# Reading a Helical Surface: A Minibinder Against a TorD Family Chaperone

The binder covers a mostly helical surface of its target, a TorD family molecular chaperone protein from Desulfolutivibrio. Part of that surface is greasy, lined with leucine, isoleucine and alanine. Around this lie acidic and polar residues that can pair with charged side chains. The binder is a small protein of 81 residues: two short strands joined by a loop, then two long helices.

All structures and binding effects described here are computed predictions, not laboratory results.

Target sequence: MIPLEPISLETKLFFLSAVEFGSRLFRGPVAPDRQGMAEWLELVTLAPAELVNMLPDDRPVLPGMEPDFALPALLARLTEMDDATQASQLPEAFARLFGPGAAPGAVPGADGAMPLMAHQLALDLEYLIALLAKGFLGGAPDMAAQAGAMCRDVLAPRLADLEGRLAAGDHTGVFATAAAVMLHVVRDLGQKL

Starting design: MKAKYYGVELSIEDNVELIELPYLGAKITAKAGVKRVKKYIEEGNYEKAKRLAERTEKLVEKKMKQGEELLKELIEMIKEL

Here is the predicted structure of the unmutated complex.
């Protein structure tokens, strides 16, 4: 049994921000018009850089994050895309993978369930945010324990399944890599809480 | 006094250091934005650098304003004691 370490405010902010990014990414544009699309693009393309800056400059404190942690890879993919490419490719890929009318067999490795999987994941991550906010910031340790259990029992298996499906179907690599980021975050939360 | 963090209302009276969160978030946003602006300047893409700097400024301002509003509410609460 490993004793629990106190979680710093900066680490709590990292977890909250990372889960919020995942929730908003997989929810997609709030409105299917140009404004909703632009807001979604701005949020999802800026957040990875913010998240990387929440980590220590020298070495991450978390041993599993250096070589296999997907967050630097996600930032690299987004940084290599110019604005026009981001604006055209990311919404099109989201709609193709998770949008209304996504057809069974249109995405390799999918069976038509991916739109429901992304929607349910976004809702579950929103619920996780509420548990973490109350547990980390509101002084409710039982809410933090519930967050940990949700991460271990519900979210990690769902994210591993989604990542596997996205590895075959996501030609941009952005959603597959983001799912890997979320899987690492969720596993880390499950281990710490 | 209650503040909204990540869509959740939390009591500031129980944990005054929650006021720090908007300011910490502003610092992180500024650091990320400046790094990206610097990259575009080095590439000679001054239009993209300017747009990103303006976007970063807006996000930082929003977070700073949240912190300022919480401090203002705390000050007014103290005056009524």
């Amino acid at each position: 049994m490993i004793p629990l370490e106190p979680i710093s405010l900066e680490t709590k902010l990292f977890f909250l921000s990372a889960v919020e990014f995942g929730s908003r990414l997989f929810r997609g544009p709030v409105a299917p018009d140009r404004q909703g699309m632009a807001e979604w693009l701005e949020l999802v393309t800026l957040a990875p850089a913010e998240l990387v800056n929440m980590l220590p400059d020298d070495r991450p404190v978390l041993p599993g994050m250096e070589p296999d942690f997907a967050l630097p890879a996600l930032l690299a993919r987004l940084t290599e895309m110019d604005d026009a490419t981001q604006a055209s490719q990311l919404p099109e890929a989201f709609a193709r993978l998770f949008g209304p009318g996504a057809a069974p067999g249109a995405v390799p490795g999918a069976d038509g369930a991916m739109p429901l999987m992304a929607h349910q994941l976004a809702l579950d991550l929103e619920y996780l945010i509420a548990l973490l906010a109350k547990g980390f910031l509101g002084g409710a340790p039982d809410m933090a324990a519930q967050a940990g259990a949700m991460c271990r029992d519900v979210l990690a298996p769902r994210l591993a399944d989604l990542e596997g499906r996205l590895a075959a179907g996501d030609h941009t690599g952005v959603f597959a890599t983001a799912a890997a980021v979320m899987l690492h975050v969720v596993r880390d939360l499950g281990q710490k809480l | 006094m209650k503040a909204k963090y990540y869509g959740v209302e939390l009591s500031i009276e129980d944990n005054v250091e929650l006021i720090e969160l908007p300011y910490l978030g502003a610092k992180i946003t500024a650091k990320a934005g400046v790094k990206r602006v610097k990259k575009y300047i080095e590439e000679g893409n001054y239009e993209k650098a300017k747009r990103l700097a303006e976007r970063t400024e807006k996000l930082v301002e929003k977070k700073m304003k949240q912190g300022e509003e919480l401090l203002k509410e705390l000050i007014e609460m103290i005056k009524e004691l």

In the starting design, binder residues Y5, Y6, V8 and L10 meet the target around L16, I129, A133 and L137. The first helix runs past L9, L13, A49, E50 and N53, using L21, L24, I28 and A32. The second helix brings K48 to D83 and R55 to E42, both pairings of opposite charge. Each mutant below is compared with the running best, which at first is this starting design.

## 1. Y6M and L10V

Two binder residues change together. Y6, in the loop between the strands, rests against target residues L16, E20 and I129 and hydrogen-bonds to S17. L10, on the second strand, touches L137. Does the Y6M, L10V variant retain less affinity for the target than the running best?

Yes, it is predicted to retain less, by a clear margin, so the starting design stays. M6 keeps its three neighbours but not the hydrogen bond, while V10 holds L137 and adds A133. On the first helix, I28 and A32 lose contact with E50, and K31 loses N53. The contacts do not settle which change costs more.

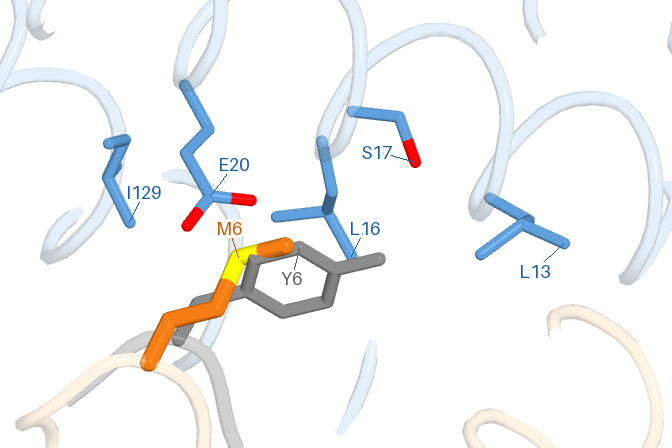
Close-up of Y6M near target residues L13, L16, S17, E20 and I129, with the old side chain gray, the new one orange and the target's residues blue. These views use one predicted model apiece and draw its polar contacts as dashes; the text follows the consensus of the predictions, so the two can differ.

## 2. N15A

N15 sits in the loop leading into the first helix and has no lasting contact with the target. The change replaces its polar side chain with a small methyl group. After N15A, does the binder bind the target more or less avidly?

Less avidly, according to the prediction, and the drop is large. The running best is unchanged. The model gives no dependable placement for the mutant, so there are no new contacts to read. Since N15 touched nothing steadily beforehand, the contacts do not explain the size of the loss.

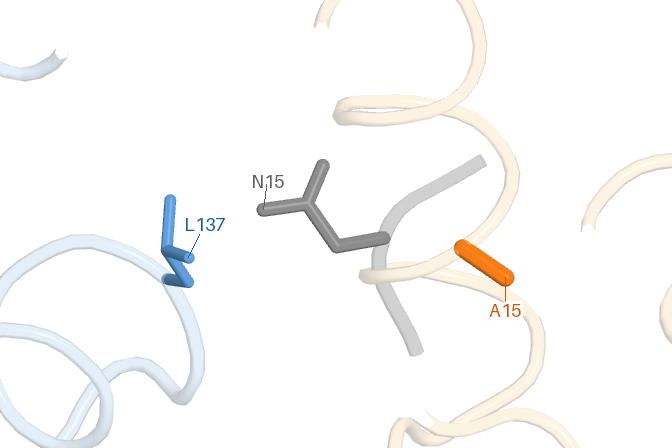
Close-up of N15A, with target residue L137 drawn.

## 3. K31H

K31 lies on the first helix, where its long, positively charged side chain reaches target residue N53. Histidine is shorter and usually carries less charge. What verdict would you give K31H for binding the target?

Unfavourable; predicted binding goes down, plainly though not drastically, and K31 is kept. H31 finds no lasting partner on the target. The whole binder also shifts, and L10 loses its contact with L137. A likely reason is that histidine is too short to replace lysine's reach to N53.

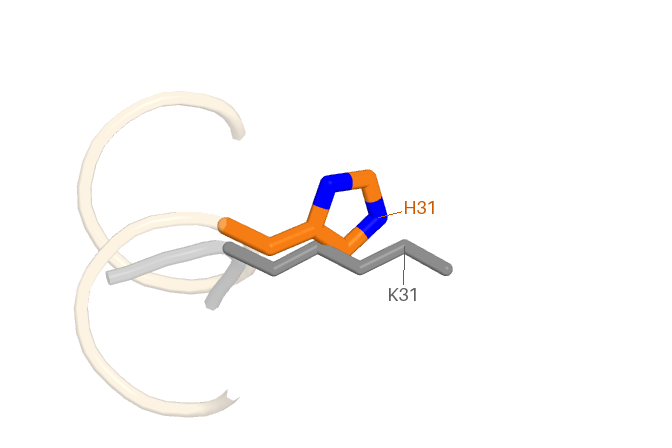
Close-up of K31H with the old binder laid onto the new pose, where no target residue is close enough to be drawn.

## 4. A32I

A32 is a small residue on the first helix, resting against target residues A49 and E50. Isoleucine is just as greasy but much bulkier. Is binding to the target preserved, improved, or reduced following A32I?

Reduced, and by a large amount in the prediction, so A32 remains. The model cannot place the mutant reliably against the target. The likely reason is size: where alanine already touches the surface, there may be no room for a larger side chain.

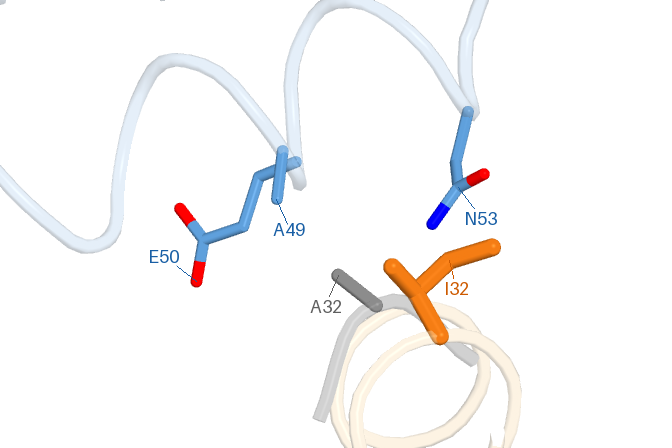
Close-up of A32I, the variant laid onto the earlier design's pose, with target residues A49, E50 and N53 drawn.

## 5. Y6V and K31Y

Here Y6 becomes a small valine, and K31 becomes an aromatic tyrosine. In the running best, Y6 still touches L16, E20 and I129 and hydrogen-bonds to S17, while K31 touches N53. Does the Y6V, K31Y variant retain less affinity for the target than the running best?

Yes, far less, by prediction, and neither change is carried forward. No trustworthy arrangement of the complex emerges. Valine is much smaller than tyrosine, and tyrosine lacks lysine's charge, so either change could plausibly hurt. Made together, they cannot be told apart.

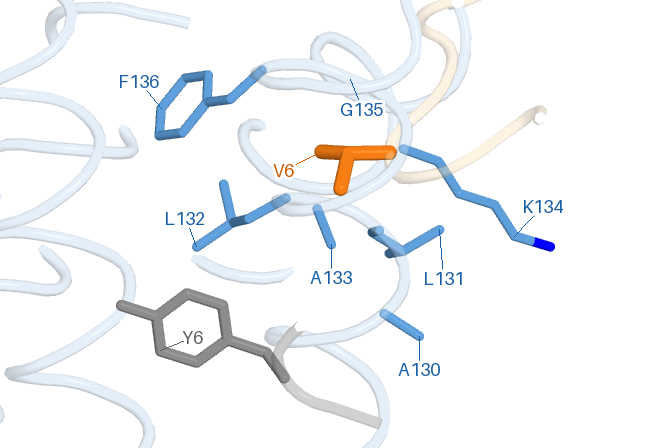
Close-up of Y6V, the variant laid onto the earlier design's pose, with target residues from A130 to F136 drawn.

## 6. L21I

L21 sits on the first helix and touches target residues L9 and L137. Isoleucine has the same number of atoms and is similarly greasy, but it branches closer to the backbone. After L21I, does the binder bind the target more or less avidly?

Less avidly, it seems, with a large predicted loss, so L21 stays. The mutant has no well-defined pose. Because size and greasiness hardly change, the side chain's shape is the likeliest culprit: this spot seems to prefer leucine's form.

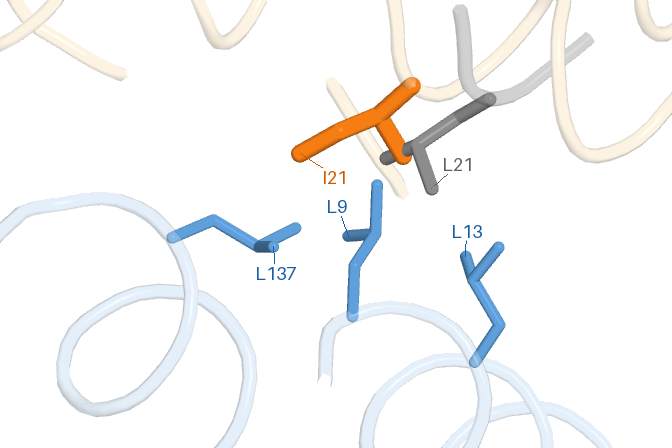
Close-up of L21I, with target residues L9, L13 and L137 drawn.

## 7. E20K and K31F

The binder has its own E20, on the first helix, not to be confused with the target's E20. It only just reaches target residue L9. Changing it to lysine reverses its charge. At the same time K31, which touches N53, becomes a greasy, aromatic phenylalanine. What verdict would you give this pair for binding the target?

Unfavourable; predicted binding falls steeply, and both original residues are kept. Again the model offers no reliable pose. One change flips a charge and the other removes one, but the mutant cannot show which matters more.

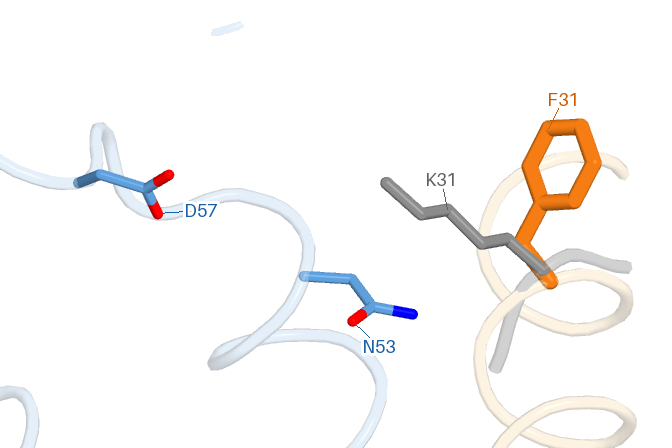
Close-up of K31F, with target residues N53 and D57 drawn.

## 8. V8L

V8, on the second strand, lies against target residues A133 and K134. Leucine is also greasy, but one carbon larger. Is binding to the target preserved, improved, or reduced following V8L?

Reduced, and heavily so in the prediction. V8 stays in the running best. The mutant settles into no dependable position, leaving no new contacts to compare. As the greasy character is kept, the extra bulk is a reasonable suspect: the space beside A133 may be too tight for it.

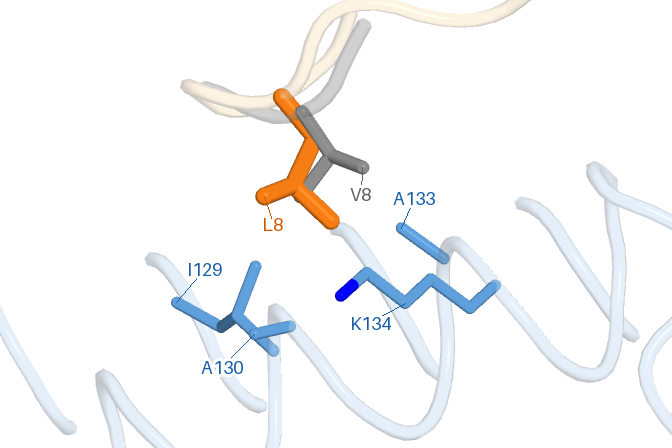
Close-up of V8L, with target residues I129, A130, A133 and K134 drawn.

## 9. R51E

R51 is a positively charged residue on the second helix, only just within reach of the target's acidic D83. Glutamate puts a negative charge in its place. Does the R51E variant retain less affinity for the target than the running best?

Yes, it is expected to retain much less, so R51 is kept. The model loses any firm placement of the binder. Charge offers a likely reason: a glutamate near D83 would set two negative charges against each other, where arginine offered attraction.

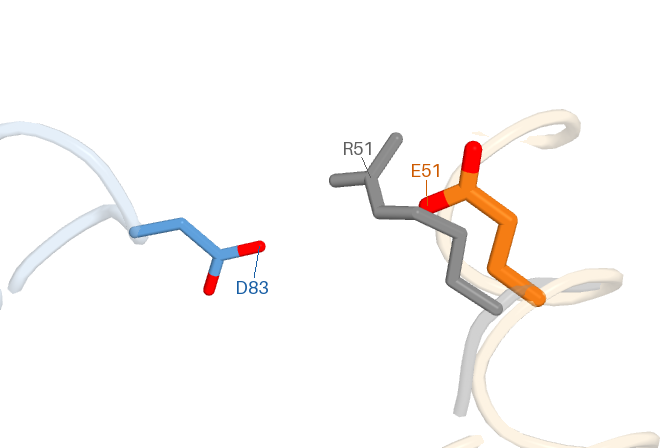
Close-up of R51E, the variant laid onto the earlier design's pose, with target residue D83 drawn.

## 10. Y6F

This change returns to loop residue Y6, which touches L16, E20 and I129 and hydrogen-bonds to S17. Phenylalanine keeps the aromatic ring but drops the hydroxyl group. After Y6F, does the binder bind the target more or less avidly?

More avidly, by a large predicted margin. Y6F is carried forward and the mutant becomes the running best. F6 now touches L13, L16 and E20. The hydrogen bond to S17 and the contact with I129 are gone, and neighbouring Y5 no longer touches L137. The gain probably comes from placing a less polar ring beside the greasy L13 and L16.

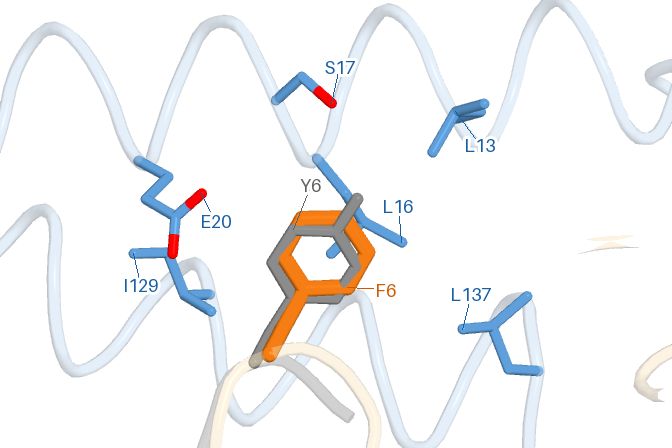
Close-up of Y6F, with target residues L13, L16, S17, E20, I129 and L137 drawn.

## 11. F6M and R36L

Starting now from F6, which touches L13, L16 and E20, this mutant puts a flexible methionine in the loop. It also changes R36, on the first helix, to leucine. R36 rests against target residue A49. What verdict would you give F6M with R36L for binding the target?

Favourable; predicted binding goes up again, by a clear step. Both changes are carried forward. M6 touches L16 and I129, and L36 still meets A49. Y5 regains L137, L10 gains A133, and the binder's E17 forms a salt bridge with K12, although L18 loses L137. An uncharged leucine may suit A49 better than arginine, but the pair shares the credit.

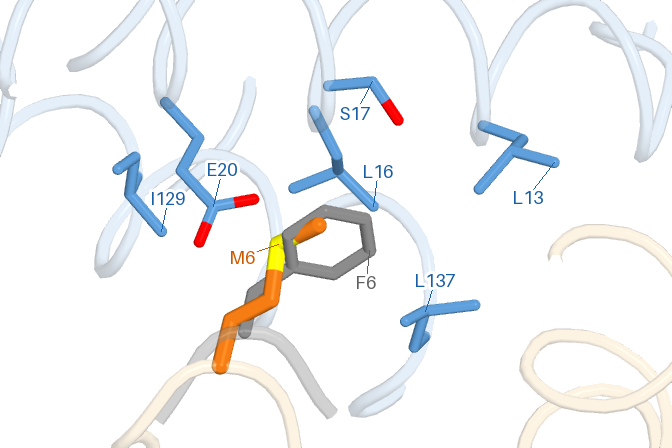
Close-up of F6M, with target residues L13, L16, S17, E20, I129 and L137 drawn.

## 12. L10I and A32L

In the new running best, L10 touches A133, K134 and L137, and A32 touches A49 and E50. The first becomes isoleucine, the second a larger leucine. Is binding to the target preserved, improved, or reduced following these changes?

Reduced, with a large predicted loss, and neither is kept. The model finds no convincing pose. Added bulk at position 32 is a plausible cause, since A32I alone also fared far worse. The effect of L10I remains hidden behind it.

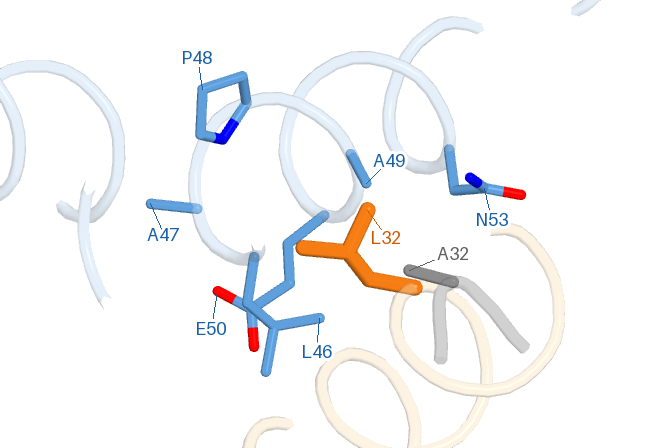
Close-up of A32L, the variant laid onto the earlier design's pose, with target residues from L46 to E50 and N53 drawn.

## 13. N45K

N45 sits in the loop between the two helices and has no lasting contact with the target. Lysine is longer and adds a positive charge. Does the N45K variant retain less affinity for the target than the running best?

Yes, it is predicted to retain less, a plain but not a large drop, so N45 stays. K45 makes no steady contact either, and no contact elsewhere is seen to change. The contacts therefore leave this result unexplained.

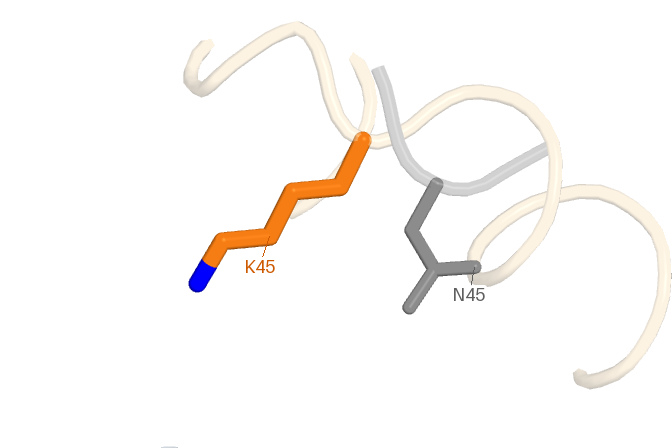
Close-up of N45K, where no target residue is close enough to be drawn.

## 14. G25Q

G25, on the first helix, has no side chain to speak of and merely comes near target residue L13. Glutamine is far larger and polar. After G25Q, does the binder bind the target more or less avidly?

Much less avidly, in the model's estimate, and G25 is retained. Q25 does gain contact with L13, and L18 gains L137. In exchange, L10 loses A133, L21 loses L13, and the salt bridge between the binder's E17 and K12 disappears. A bulky, polar side chain against greasy L13 is probably a poor trade for glycine.

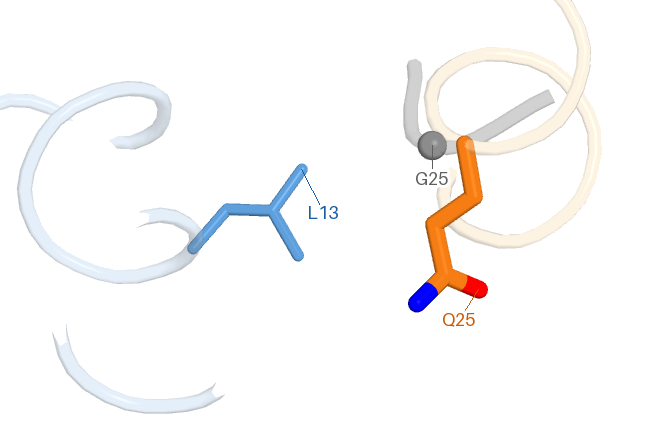
Close-up of G25Q, with target residue L13 drawn.

## 15. N45K and L59M

N45K returns, joined by a change on the second helix. L59 lies at the edge of the interface, just grazing target residue L46, and methionine is a longer, more flexible greasy residue. What verdict would you give the pair for binding the target?

Unfavourable; predicted binding goes down plainly, and both original residues stay. K45 still touches nothing steadily. M59 makes a fuller contact with L46, but R55 loses its salt bridge with E42. N45K was already worse alone, so this mutant does not reveal whether L59M helps or harms.

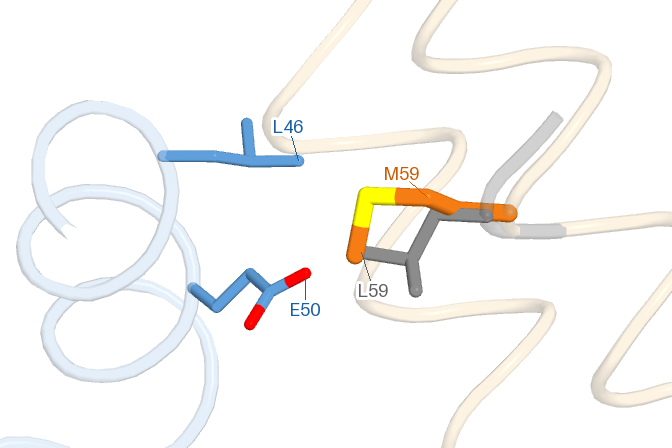
Close-up of L59M, with target residues L46 and E50 drawn.

## 16. K48V

K48, on the second helix, is well occupied. Its side chain hydrogen-bonds to the backbone of target residue M81 and forms a salt bridge with D83. Valine is short and uncharged. Is binding to the target preserved, improved, or reduced following K48V?

Reduced, and by a large predicted amount, so K48 stays. V48 has no steady contact. R51 moves against D83, Y40 hydrogen-bonds to the backbone of T79, and L18 gains L137. Even so, the salt bridges from E17 to K12 and from R55 to E42 are lost. The likely reason is the missing positive charge opposite D83.

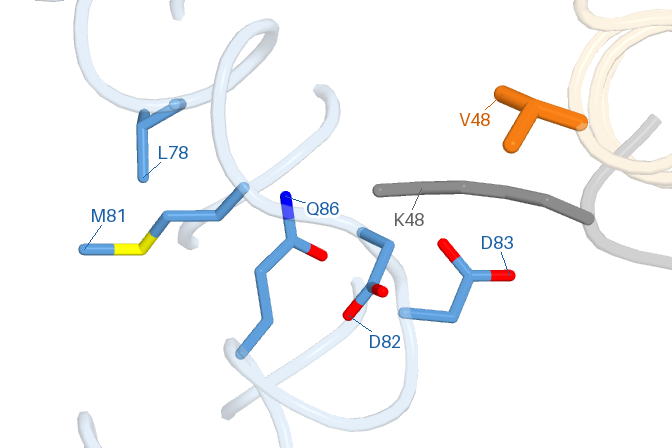
Close-up of K48V, with target residues L78, M81, D82, D83 and Q86 drawn.

## 17. G25Q and I28V

G25Q appears again, now with I28V one helical turn further along. G25 comes near L13, while I28 touches E50, N53 and M54. Valine is slightly smaller than isoleucine. Does this variant retain less affinity for the target than the running best?

Yes, far less, by prediction, and neither change is carried forward. The model gives no reliable pose. G25Q alone was already far worse, which could account for the result, so I28V cannot be judged here.

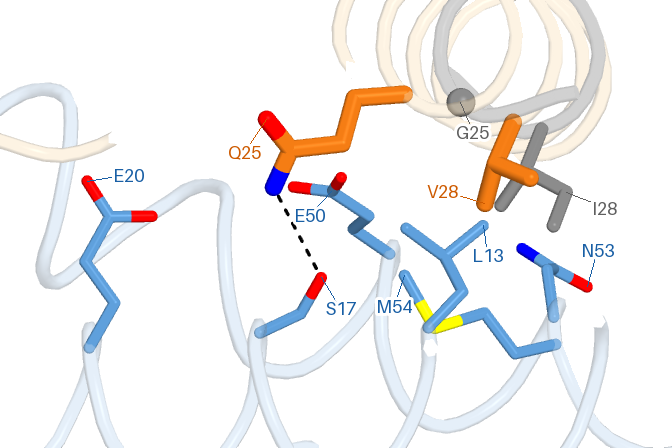
Close-up of I28V and G25Q, with target residues L13, S17, E20, E50, N53 and M54 drawn.

## 18. N15A and G25Q

In the running best, N15 does touch the target, at L137, and G25 still comes near L13. This mutant shortens the first and enlarges the second. After N15A and G25Q, does the binder bind the target more or less avidly?

Less avidly, it seems, and the predicted loss is large. Both original residues remain. A15 has no steady contact, and Q25 only skirts L13, L16 and E20. The binder shifts: A32 gains N53, K35 forms a salt bridge with D57, and L36 gains E50. Meanwhile Y5 loses L137, M6 loses L16, and V8 loses A133. Each change fared far worse when made alone, so the fault cannot be pinned on one.

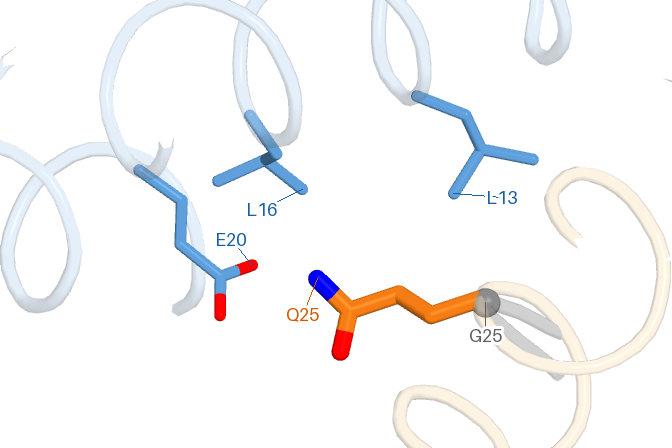
Close-up of G25Q with the old binder laid onto the new pose, with target residues L13, L16 and E20 drawn.

## The best design

The best design overall is the mutant that brought in F6M and R36L. It differs from the start at two positions, with M6 in place of tyrosine and L36 in place of arginine, and is predicted to bind far better.

Final design: MKAKYMGVELSIEDNVELIELPYLGAKITAKAGVKLVKKYIEEGNYEKAKRLAERTEKLVEKKMKQGEELLKELIEMIKEL

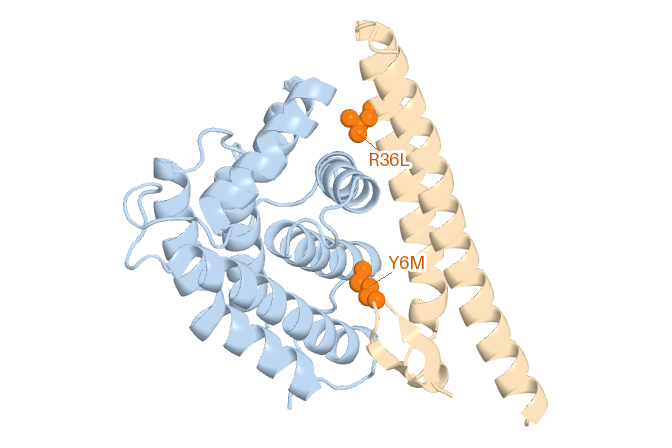
The whole final complex, with the target pale blue, the binder pale orange and the side chains that differ from the start shown as orange spheres.

## What this target wants from a binder

The predictions favor a greasy centre with a closely fitted first helix. Around target residues L9, L13 and L137, they favor leucine at binder position 21, where even isoleucine fares far worse. Beside A133 and K134, they favor valine at position 8 over the larger leucine. Leucine at position 10 looks worth keeping, though it was changed only alongside other residues.

Position 6 faces L16 and I129. Phenylalanine is predicted to do far better than tyrosine there, and methionine does better still when paired with L36. Yet methionine paired with L10V fell below tyrosine, so its value may depend on its partners. A greasy residue at position 36, against A49, is promising but was never tested alone.

Small residues matter where the helix lies close to the target. The predictions favor alanine at position 32, near A49 and E50, and glycine at position 25, near L13. Bulk at either is best avoided.

Around the edge, charge should complement the target. Lysine at position 48 and arginine at position 51 suit acidic D83; removing the first charge or reversing the second is costly. Lysine at position 31, reaching toward N53, is favored over histidine. R55 pairs with E42 and deserves keeping on the same logic, though it was never changed.

Finally, a residue with little or no contact is not automatically free to change. Asparagine is favored at positions 15 and 45, even though the contacts do not fully explain why.